# Side-chain swaps in a minibinder against a PadR family regulator

The target was a PadR family transcriptional regulator from Rhodospirillales.

Target sequence: MGFVDHQTLRSGTPLTASDYIWLAALGAAERGPITLDSIASAVESLAGCLWQPVFEVIADNVDEMAKGGFLDEQDGRIMLTPPGRFCLAQLLARPVHAPLSAFGQVGVRLKMAFLDLLPKPSRQRQIQALIVAYECEIASRSTRCGAWPLSGMLGRGWLDHQMDTLEDSLHLLRKSARMEET

Starting binder sequence: MKRLSFEEKKKEVKRIARKAAKWVEKRMGVKIDFEEFWDEIIEPALDENPAEYELYLEMEEALA

Folding the sequences together gives this model.
């Protein structure tokens, strides 16, 4: 019996690339009526250089959401439907596969952008799950860094920087978790 | 005429949400652990904002 991915948040199937587009579109639409250009801008802002789906792919997914009844598109204005709101909550409940990978970080950013839409107990649980994932990665890298004794100065500096970045992210997550407790 | 209690409204929300979950599973080709989704998301959200009951009534009409 293989191990279940420790990054699974108990809500079933991990988010896919199409799910990221759906999450971005539905989440943005929850904030108010939007446009296709606004959805594309939100994806660009959150994903940055990590992931840049082409505009046509975003447009095709928005059309699919509208045909499926999750969005209502009228004269270029896109609005969230009641089934779309339900779907958004379902997407936010699903885990991010490999949240420390470059692609997984896009999912983490998208979830953090809309995590306020979840009830407090669910928000707290998801933040705690990310804390565990970061703690595990830091511990794993500490072991690997200890097994890399022949690194030059530049390589060591690069590895130290990557570790510092992970620790900064963990600090932020822990701060967020403490704010939810008050 | 008797009004629904919050617990009666919650049962109605659960019925509608289960229907919506199956609807989403079919359209998205995904599997939803409904009892986990109810426990983690839907029930706590309803507890925080009981007015969401009205949103579920609206959703049931939209699923038709």
């Amino acid at each position: 019996m293989g191990f279940v991915d420790h990054q699974t948040l108990r809500s079933g199937t991990p988010l896919t690339a199409s799910d990221y587009i759906w999450l971005a579109a539905l989440g943005a639409a929850e904030r108010g009526p939007i446009t296709l250009d606004s959805i594309a801008s939100a994806v660009e802002s959150l994903a940055g250089c990590l992931w840049q789906p082409v505009f046509e792919v975003i447009a095709d997914n928005v059309d699919e959401m509208a045909k499926g009844g999750f969005l209502d598109e009228q004269d270029g204005r896109i609005m969230l439907t009641p089934p779309g709101r339900f779907c958004l909550a379902q997407l936010l409940a699903r885990p991010v596969h490999a949240p420390l990978s470059a692609f997984g970080q896009v999912g983490v950013r998208l979830k953090m952008a809309f995590l306020d839409l979840l009830p407090k107990p669910s928000r707290q649980r998801q933040i705690q799950a990310l804390i565990v994932a970061y703690e595990c990665e830091i511990a794993s890298r500490s072991t690997r860094c200890g097994a890399w004794p022949l690194s030059g100065m530049l390589g060591r500096g690069w590895l130290d920087h990557q570790m510092d970045t992970l620790e900064d992210s963990l600090h932020l997550l822990r701060k967020s978790a403490r704010m939810e407790e008050t | 005429m008797k009004r629904l209690s919050f617990e009666e409204k919650k049962k109605e929300v659960k019925r509608i949400a289960r229907k919506a979950a199956k609807w989403v599973e079919k359209r998205m080709g995904v599997k939803i652990d409904f009892e986990e989704f109810w426990d983690e998301i839907i029930e706590p959200a309803l507890d925080e904002n009981p007015a969401e009951y009205e949103l579920y009534l609206e959703m049931e009409e939209a699923l038709a």

All the structures here, and all the gains, losses and ties reported, are computational estimates rather than measurements.

## E36A

Glu36, in the binder's second helix, formed a salt bridge with target Arg10 and a hydrogen bond to the backbone of target Ser11. In the E36A variant, the predicted interaction with the target was strengthened, so it became the working design.

Ala36 only grazed Arg10. Binder Ala17 gained contact with target Phe86, while binder Glu40 lost its salt bridge to target Arg125. These contacts did not explain the gain, though exposed salt bridges often contribute little because water competes for both partners.

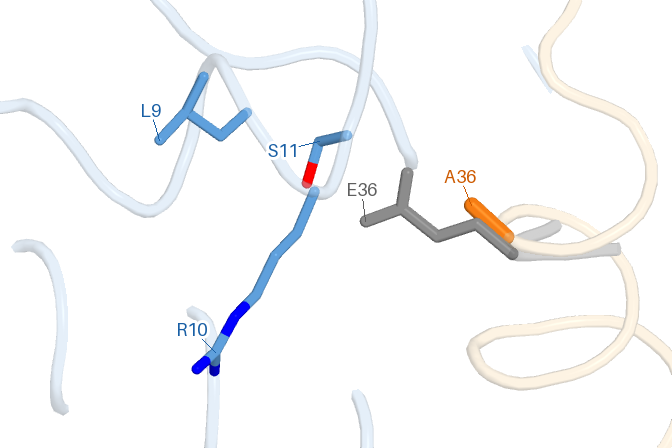
E36A near target Leu9, Arg10 and Ser11, with the old side chain in gray, the new one in orange and target residues in blue. In every panel, a dashed line is a polar contact in that particular model; the description keeps to bonds found in a majority of the models.

## Y56E

Tyr56, in the binder's third helix, rested against target Phe86. With Y56E, the binder likely ranked far below the working design, and the swap was dropped.

No reliable bound arrangement emerged, so there were no new contacts to interpret. Presumably a charged carboxylate was a poor substitute for an aromatic ring beside the nonpolar Phe86.

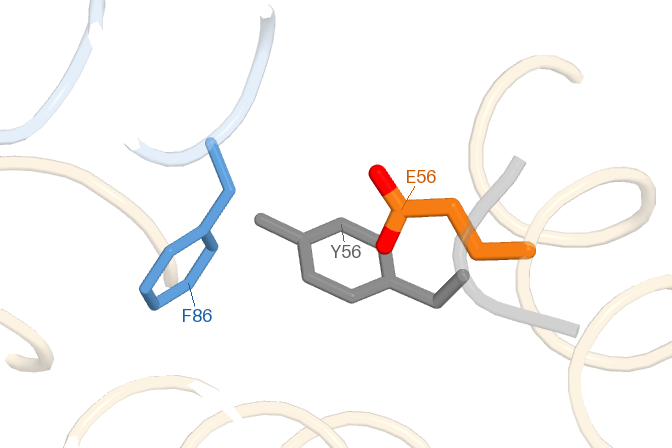
Y56E near target Phe86, with the variant laid onto the earlier design's pose.

## M28R

Met28, in the binder's first helix, touched target Trp22, Phe70 and Cys87. M28R probably left the binder holding the target more tightly, and it joined E36A in the working design.

Arg28 stayed against Trp22 and formed a salt bridge with target Asp19, although it also came near the positive charge of target Arg94. Binder Trp23 gained contact with target Gly69, and binder Arg27 hydrogen-bonded to the backbone of target Gly68. Arginine may have suited this spot because its long chain could lie along the tryptophan while its charged tip reached the aspartate.

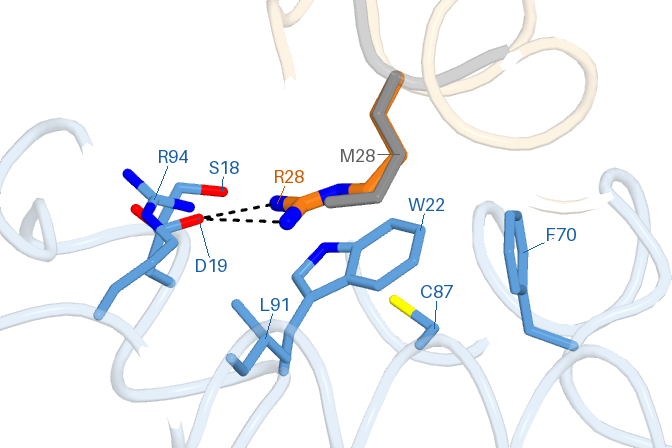
M28R among target Ser18, Asp19, Trp22, Phe70, Cys87, Leu91 and Arg94.

## I42E

Ile42, in the binder's second helix, also leaned on target Phe86. Introducing I42E sharply lowered the predicted affinity, so isoleucine stayed.

Glu42 still reached Phe86, but binder Ala17 and Tyr56 lost contact with that ring, and the bond from Arg27 to target Gly68 disappeared. Placing a charge in this hydrophobic cluster probably cost favorable interactions with water and unsettled the neighboring side chains.

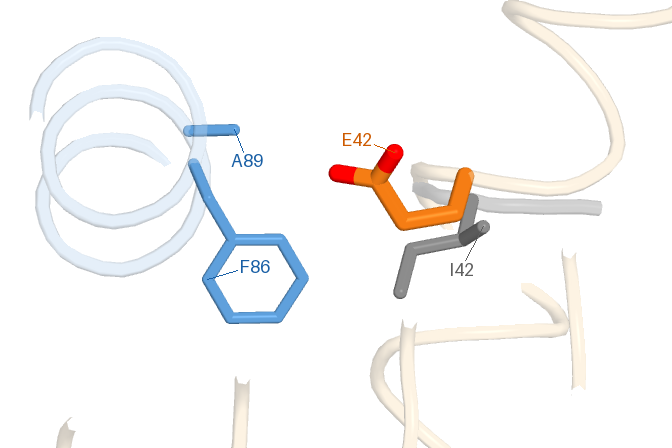
I42E beside target Phe86 and Ala89.

## R28Q

Binder Arg28 paired with target Asp19 and lay against Trp22, with Arg94 nearby. The computed affinity of the R28Q variant came out far behind that of the working design, which kept its arginine.

Gln28 retained the Trp22 contact but could not form the salt bridge. Binder Ala17, Trp23 and Glu40 also lost their links to target Phe86, Gly69 and Ser122, respectively. Pairing with Asp19 apparently mattered more than any relief from removing a positive charge near Arg94.

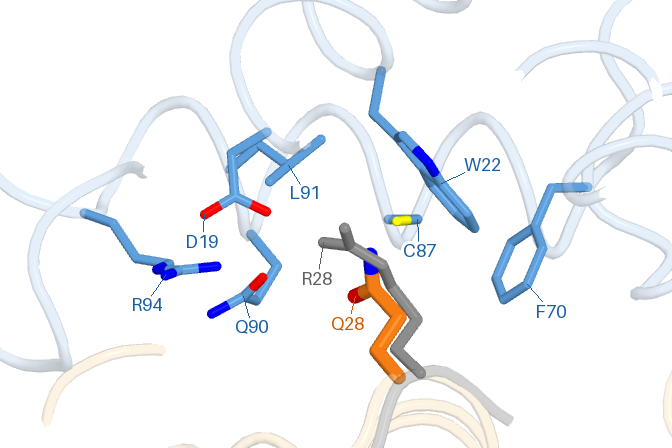
R28Q among target Asp19, Trp22, Phe70, Cys87, Gln90, Leu91 and Arg94.

## E48M

Glu48, in the binder's second helix, touched target Pro119 and hydrogen-bonded to the backbone of Lys120. In the E48M variant, the modelled interaction was weakened, and the swap was not kept.

Met48 still met Pro119, but the hydrogen bond was gone. The likely reason was that methionine is a much poorer acceptor than a carboxylate, and nonpolar contact alone did not make up the difference.

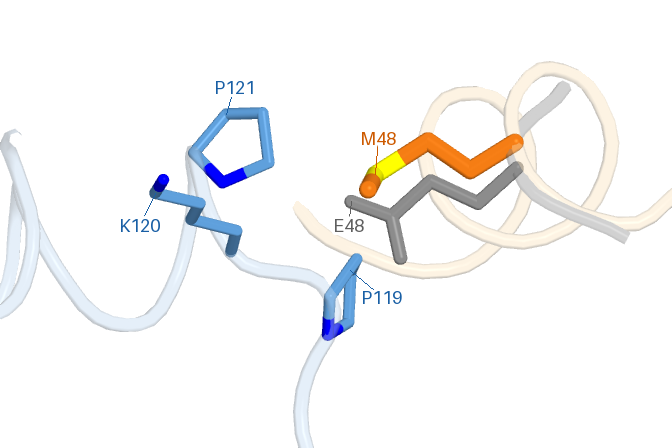
E48M beside target Pro119, Lys120 and Pro121.

## F37P

Phe37, in the binder's second helix, lay along a target helix, touching Phe86, Ala89, Gln90 and Ala93. With F37P, the binder was predicted to fall far below the working design, so Phe37 remained.

The model could not place this variant on the target with confidence. Proline removed a broad aromatic surface, and it also lacks the backbone NH needed for regular helical hydrogen bonding. Either problem could have been responsible.

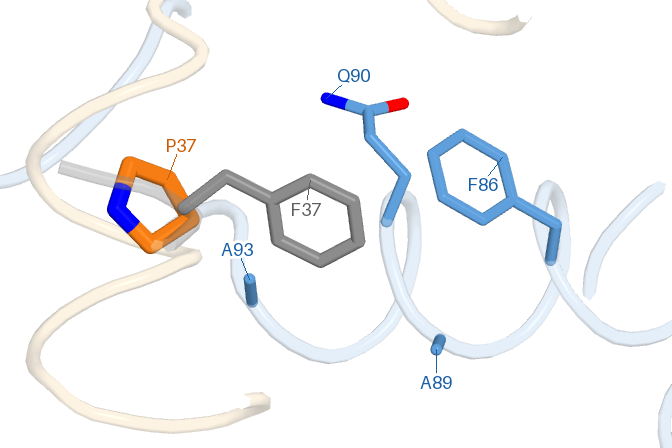
F37P near target Phe86, Ala89, Gln90 and Ala93, with the variant laid onto the earlier design's pose.

## F37Q

This swap put glutamine in place of the same binder ring, which spanned target Phe86, Ala89, Gln90 and Ala93. F37Q probably left the binder attached much less tightly, and it was discarded.

Gln37 reached Phe86 and Gln90 but neither alanine, and binder Ala17 and Tyr56 lost touch with Phe86. Glutamine is comfortable in helices, so this result suggested that the large nonpolar ring mattered in itself, apart from any backbone damage caused by proline.

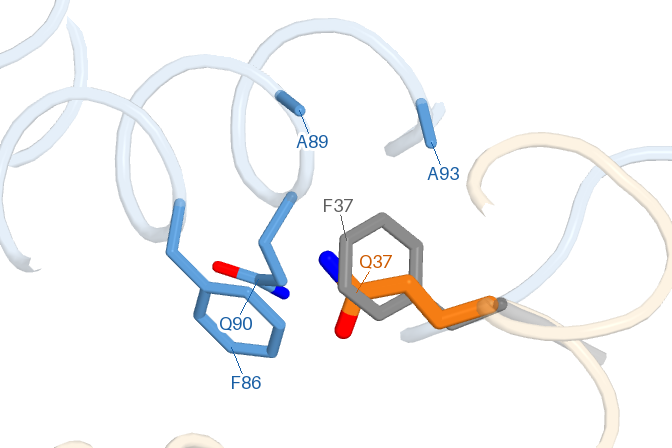
F37Q beside target Phe86, Ala89, Gln90 and Ala93.

## V24L

Val24, in the binder's first helix, contacted target Phe70 and Phe86. Introducing V24L raised the expected affinity, and it was added to E36A and M28R in the working design.

Leu24 held on to both rings and extended to target Cys87 and Gln90. Binder Pro44 gained contact with target Pro121, while binder Ala17, Trp23 and Arg27 lost contact with target Phe86, Gly69 and Phe70, respectively. Leucine plausibly filled space that valine could not reach, and its greater preference for helices may also have helped.

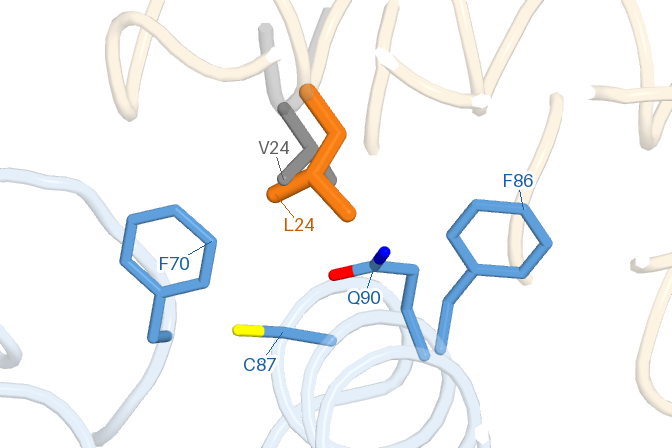
V24L among target Phe70, Phe86, Cys87 and Gln90.

## R28Q, revisited

With Leu24 now about a helical turn away, binder Arg28 still bridged to target Asp19 and touched Trp22. Set against the working design, the predicted affinity of this R28Q variant came out behind, so arginine was retained.

Gln28 again kept Trp22 and lost Asp19. The bond from binder Arg27 to target Gly68 also went, as did the contact between binder Pro44 and target Pro121. The penalty was smaller this time, but losses in both backgrounds supported a real role for the charge pair.

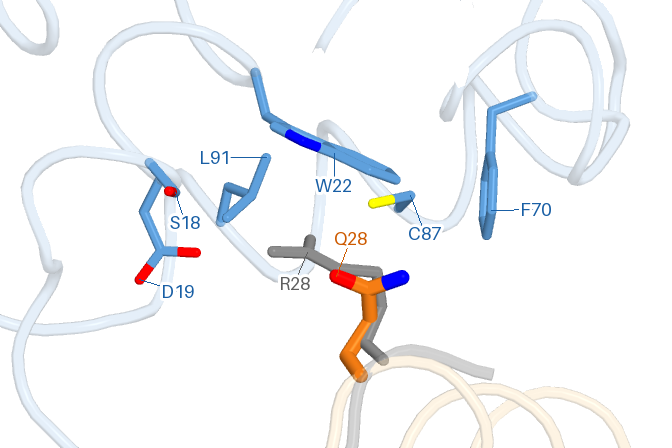
R28Q among target Ser18, Asp19, Trp22, Phe70, Cys87 and Leu91.

## E48I

Binder Glu48 still sat against target Pro119 and bonded to the Lys120 backbone. In the E48I variant, the computed interaction was weakened, and glutamate stayed.

Ile48 made no such bond and only brushed Pro119. Binder Arg27 and Pro44 also lost their links to target Gly68 and Pro121. Since methionine and isoleucine differed in shape yet both did worse, the missing hydrogen bond was the simplest shared explanation.

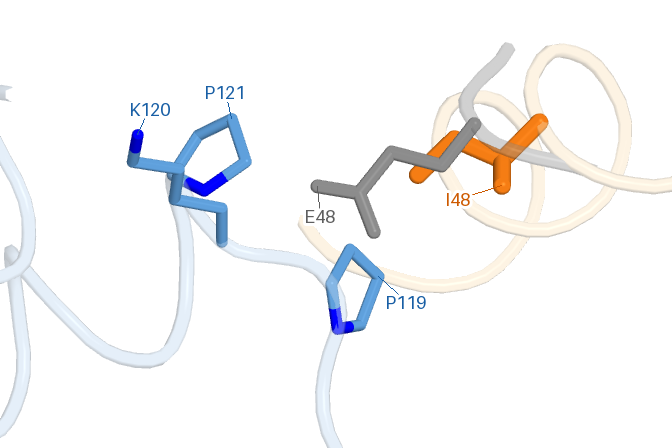
E48I beside target Pro119, Lys120 and Pro121.

## A21V

Ala21, in the binder's first helix, touched target Phe86. With A21V, the binder likely ranked alongside the working design, and the swap was not carried forward.

Val21 touched the same ring and found no new partner. There seemed to be room for a slightly larger nonpolar group, but no reward for supplying it.

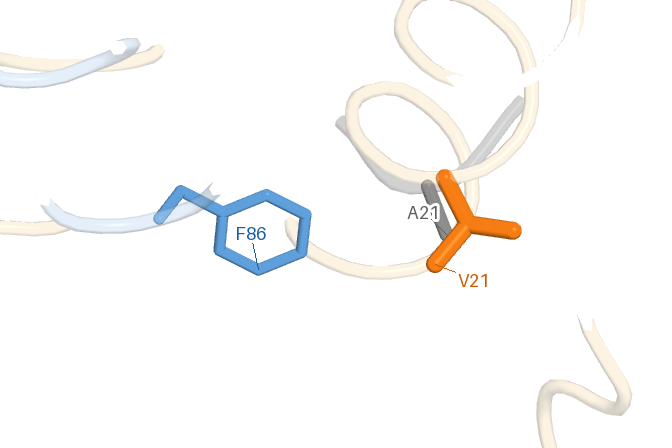
A21V beside target Phe86.

## S5T

Ser5, in a loop near the binder's N-terminus, had no consistent contact with the target. S5T probably left the binder holding on about as tightly, so serine remained.

Thr5 made no lasting contact either. A conservative swap away from the interface presumably had little to act on.

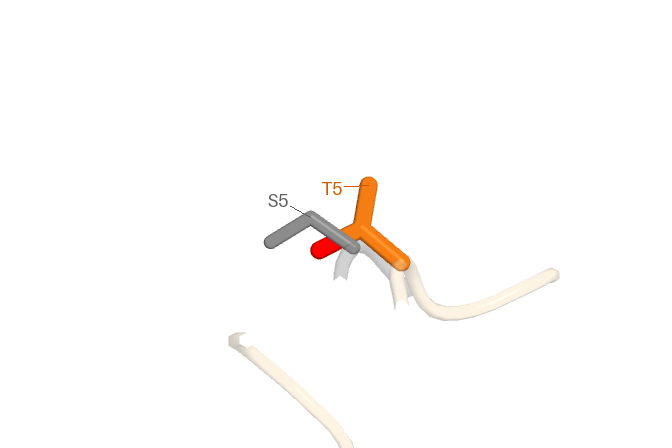
S5T, with no target residue close enough to be drawn.

## E58A

Glu58, in the binder's third helix, only skimmed target Pro82. Introducing E58A kept the predicted affinity about level, and the working design was unchanged.

Ala58 had the same marginal contact. The carboxylate apparently contributed little at this edge of the interface.

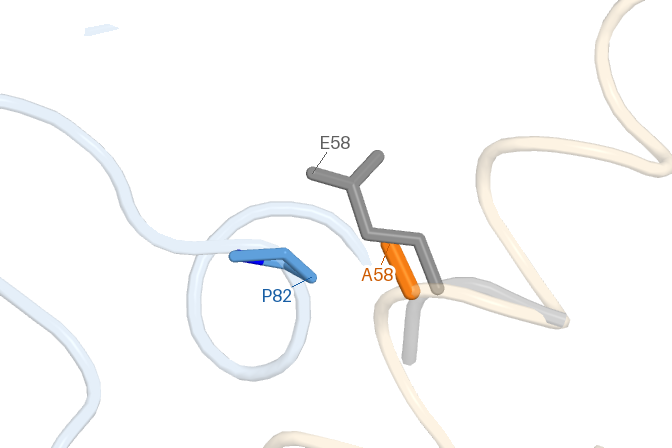
E58A near target Pro82.

## A36E

Binder Ala36 made only glancing contact with target Arg10, and A36E restored the starting glutamate. The variant's modelled affinity came out about even with the working design, so alanine stayed.

Glu36 lay against Arg10 without recovering its original salt bridge or its bond to Ser11, and binder Arg27 lost its bond to target Gly68. The earlier benefit of alanine may therefore have depended on the surrounding sequence, rather than on any general objection to glutamate here.

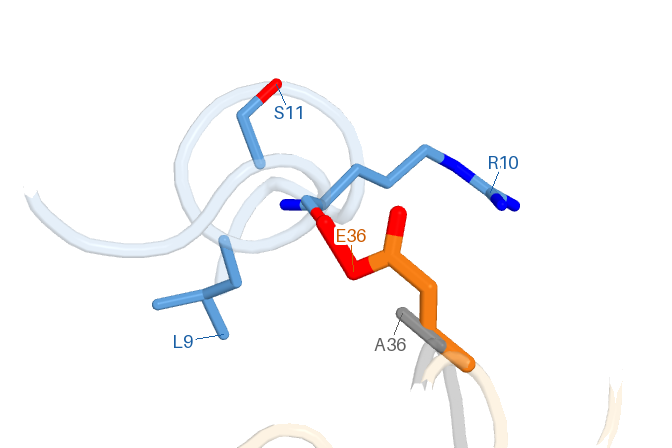
A36E near target Leu9, Arg10 and Ser11.

## The final design and what this target wants

The best design overall combined E36A, M28R and V24L. It was predicted to bind far better than the starting sequence, with a confidently modelled interface.

Final binder sequence: MKRLSFEEKKKEVKRIARKAAKWLEKRRGVKIDFEAFWDEIIEPALDENPAEYELYLEMEEALA

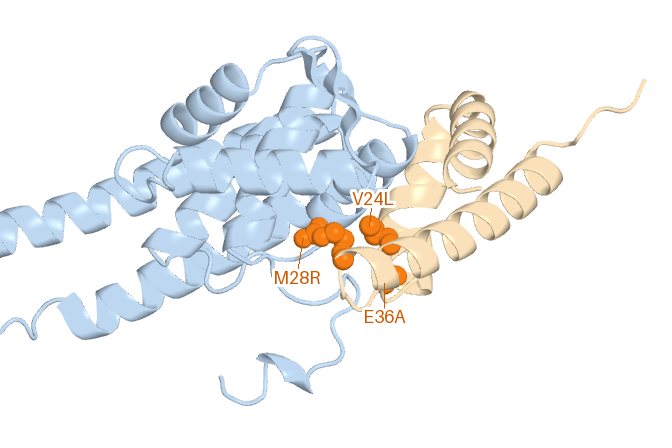
The whole final complex, with the target in pale blue, the binder in pale orange and the side chains that differ from the start as orange spheres.

The predictions favored a hydrophobic cluster around target Phe86, built from all three binder helices. They pointed to a large nonpolar ring at binder position 37, an aliphatic side chain such as isoleucine at 42 and an aromatic one such as tyrosine at 56. At 24, they preferred leucine to valine, probably for its longer reach. Binder Trp23, Ile41 and Met59 added nonpolar contacts, but these were never varied.

Around that cluster, the models favored polar groups with specific partners: binder Arg28 facing target Asp19 and Trp22, and binder Glu48 accepting a hydrogen bond from the target's Lys120 backbone. Binder positions 5, 21 and 58 tolerated the swaps tried, and the preference at 36 depended on context.

The predictions argued against glutamate at 42 or 56, proline or glutamine at 37, glutamine at 28, and nonpolar replacements for Glu48.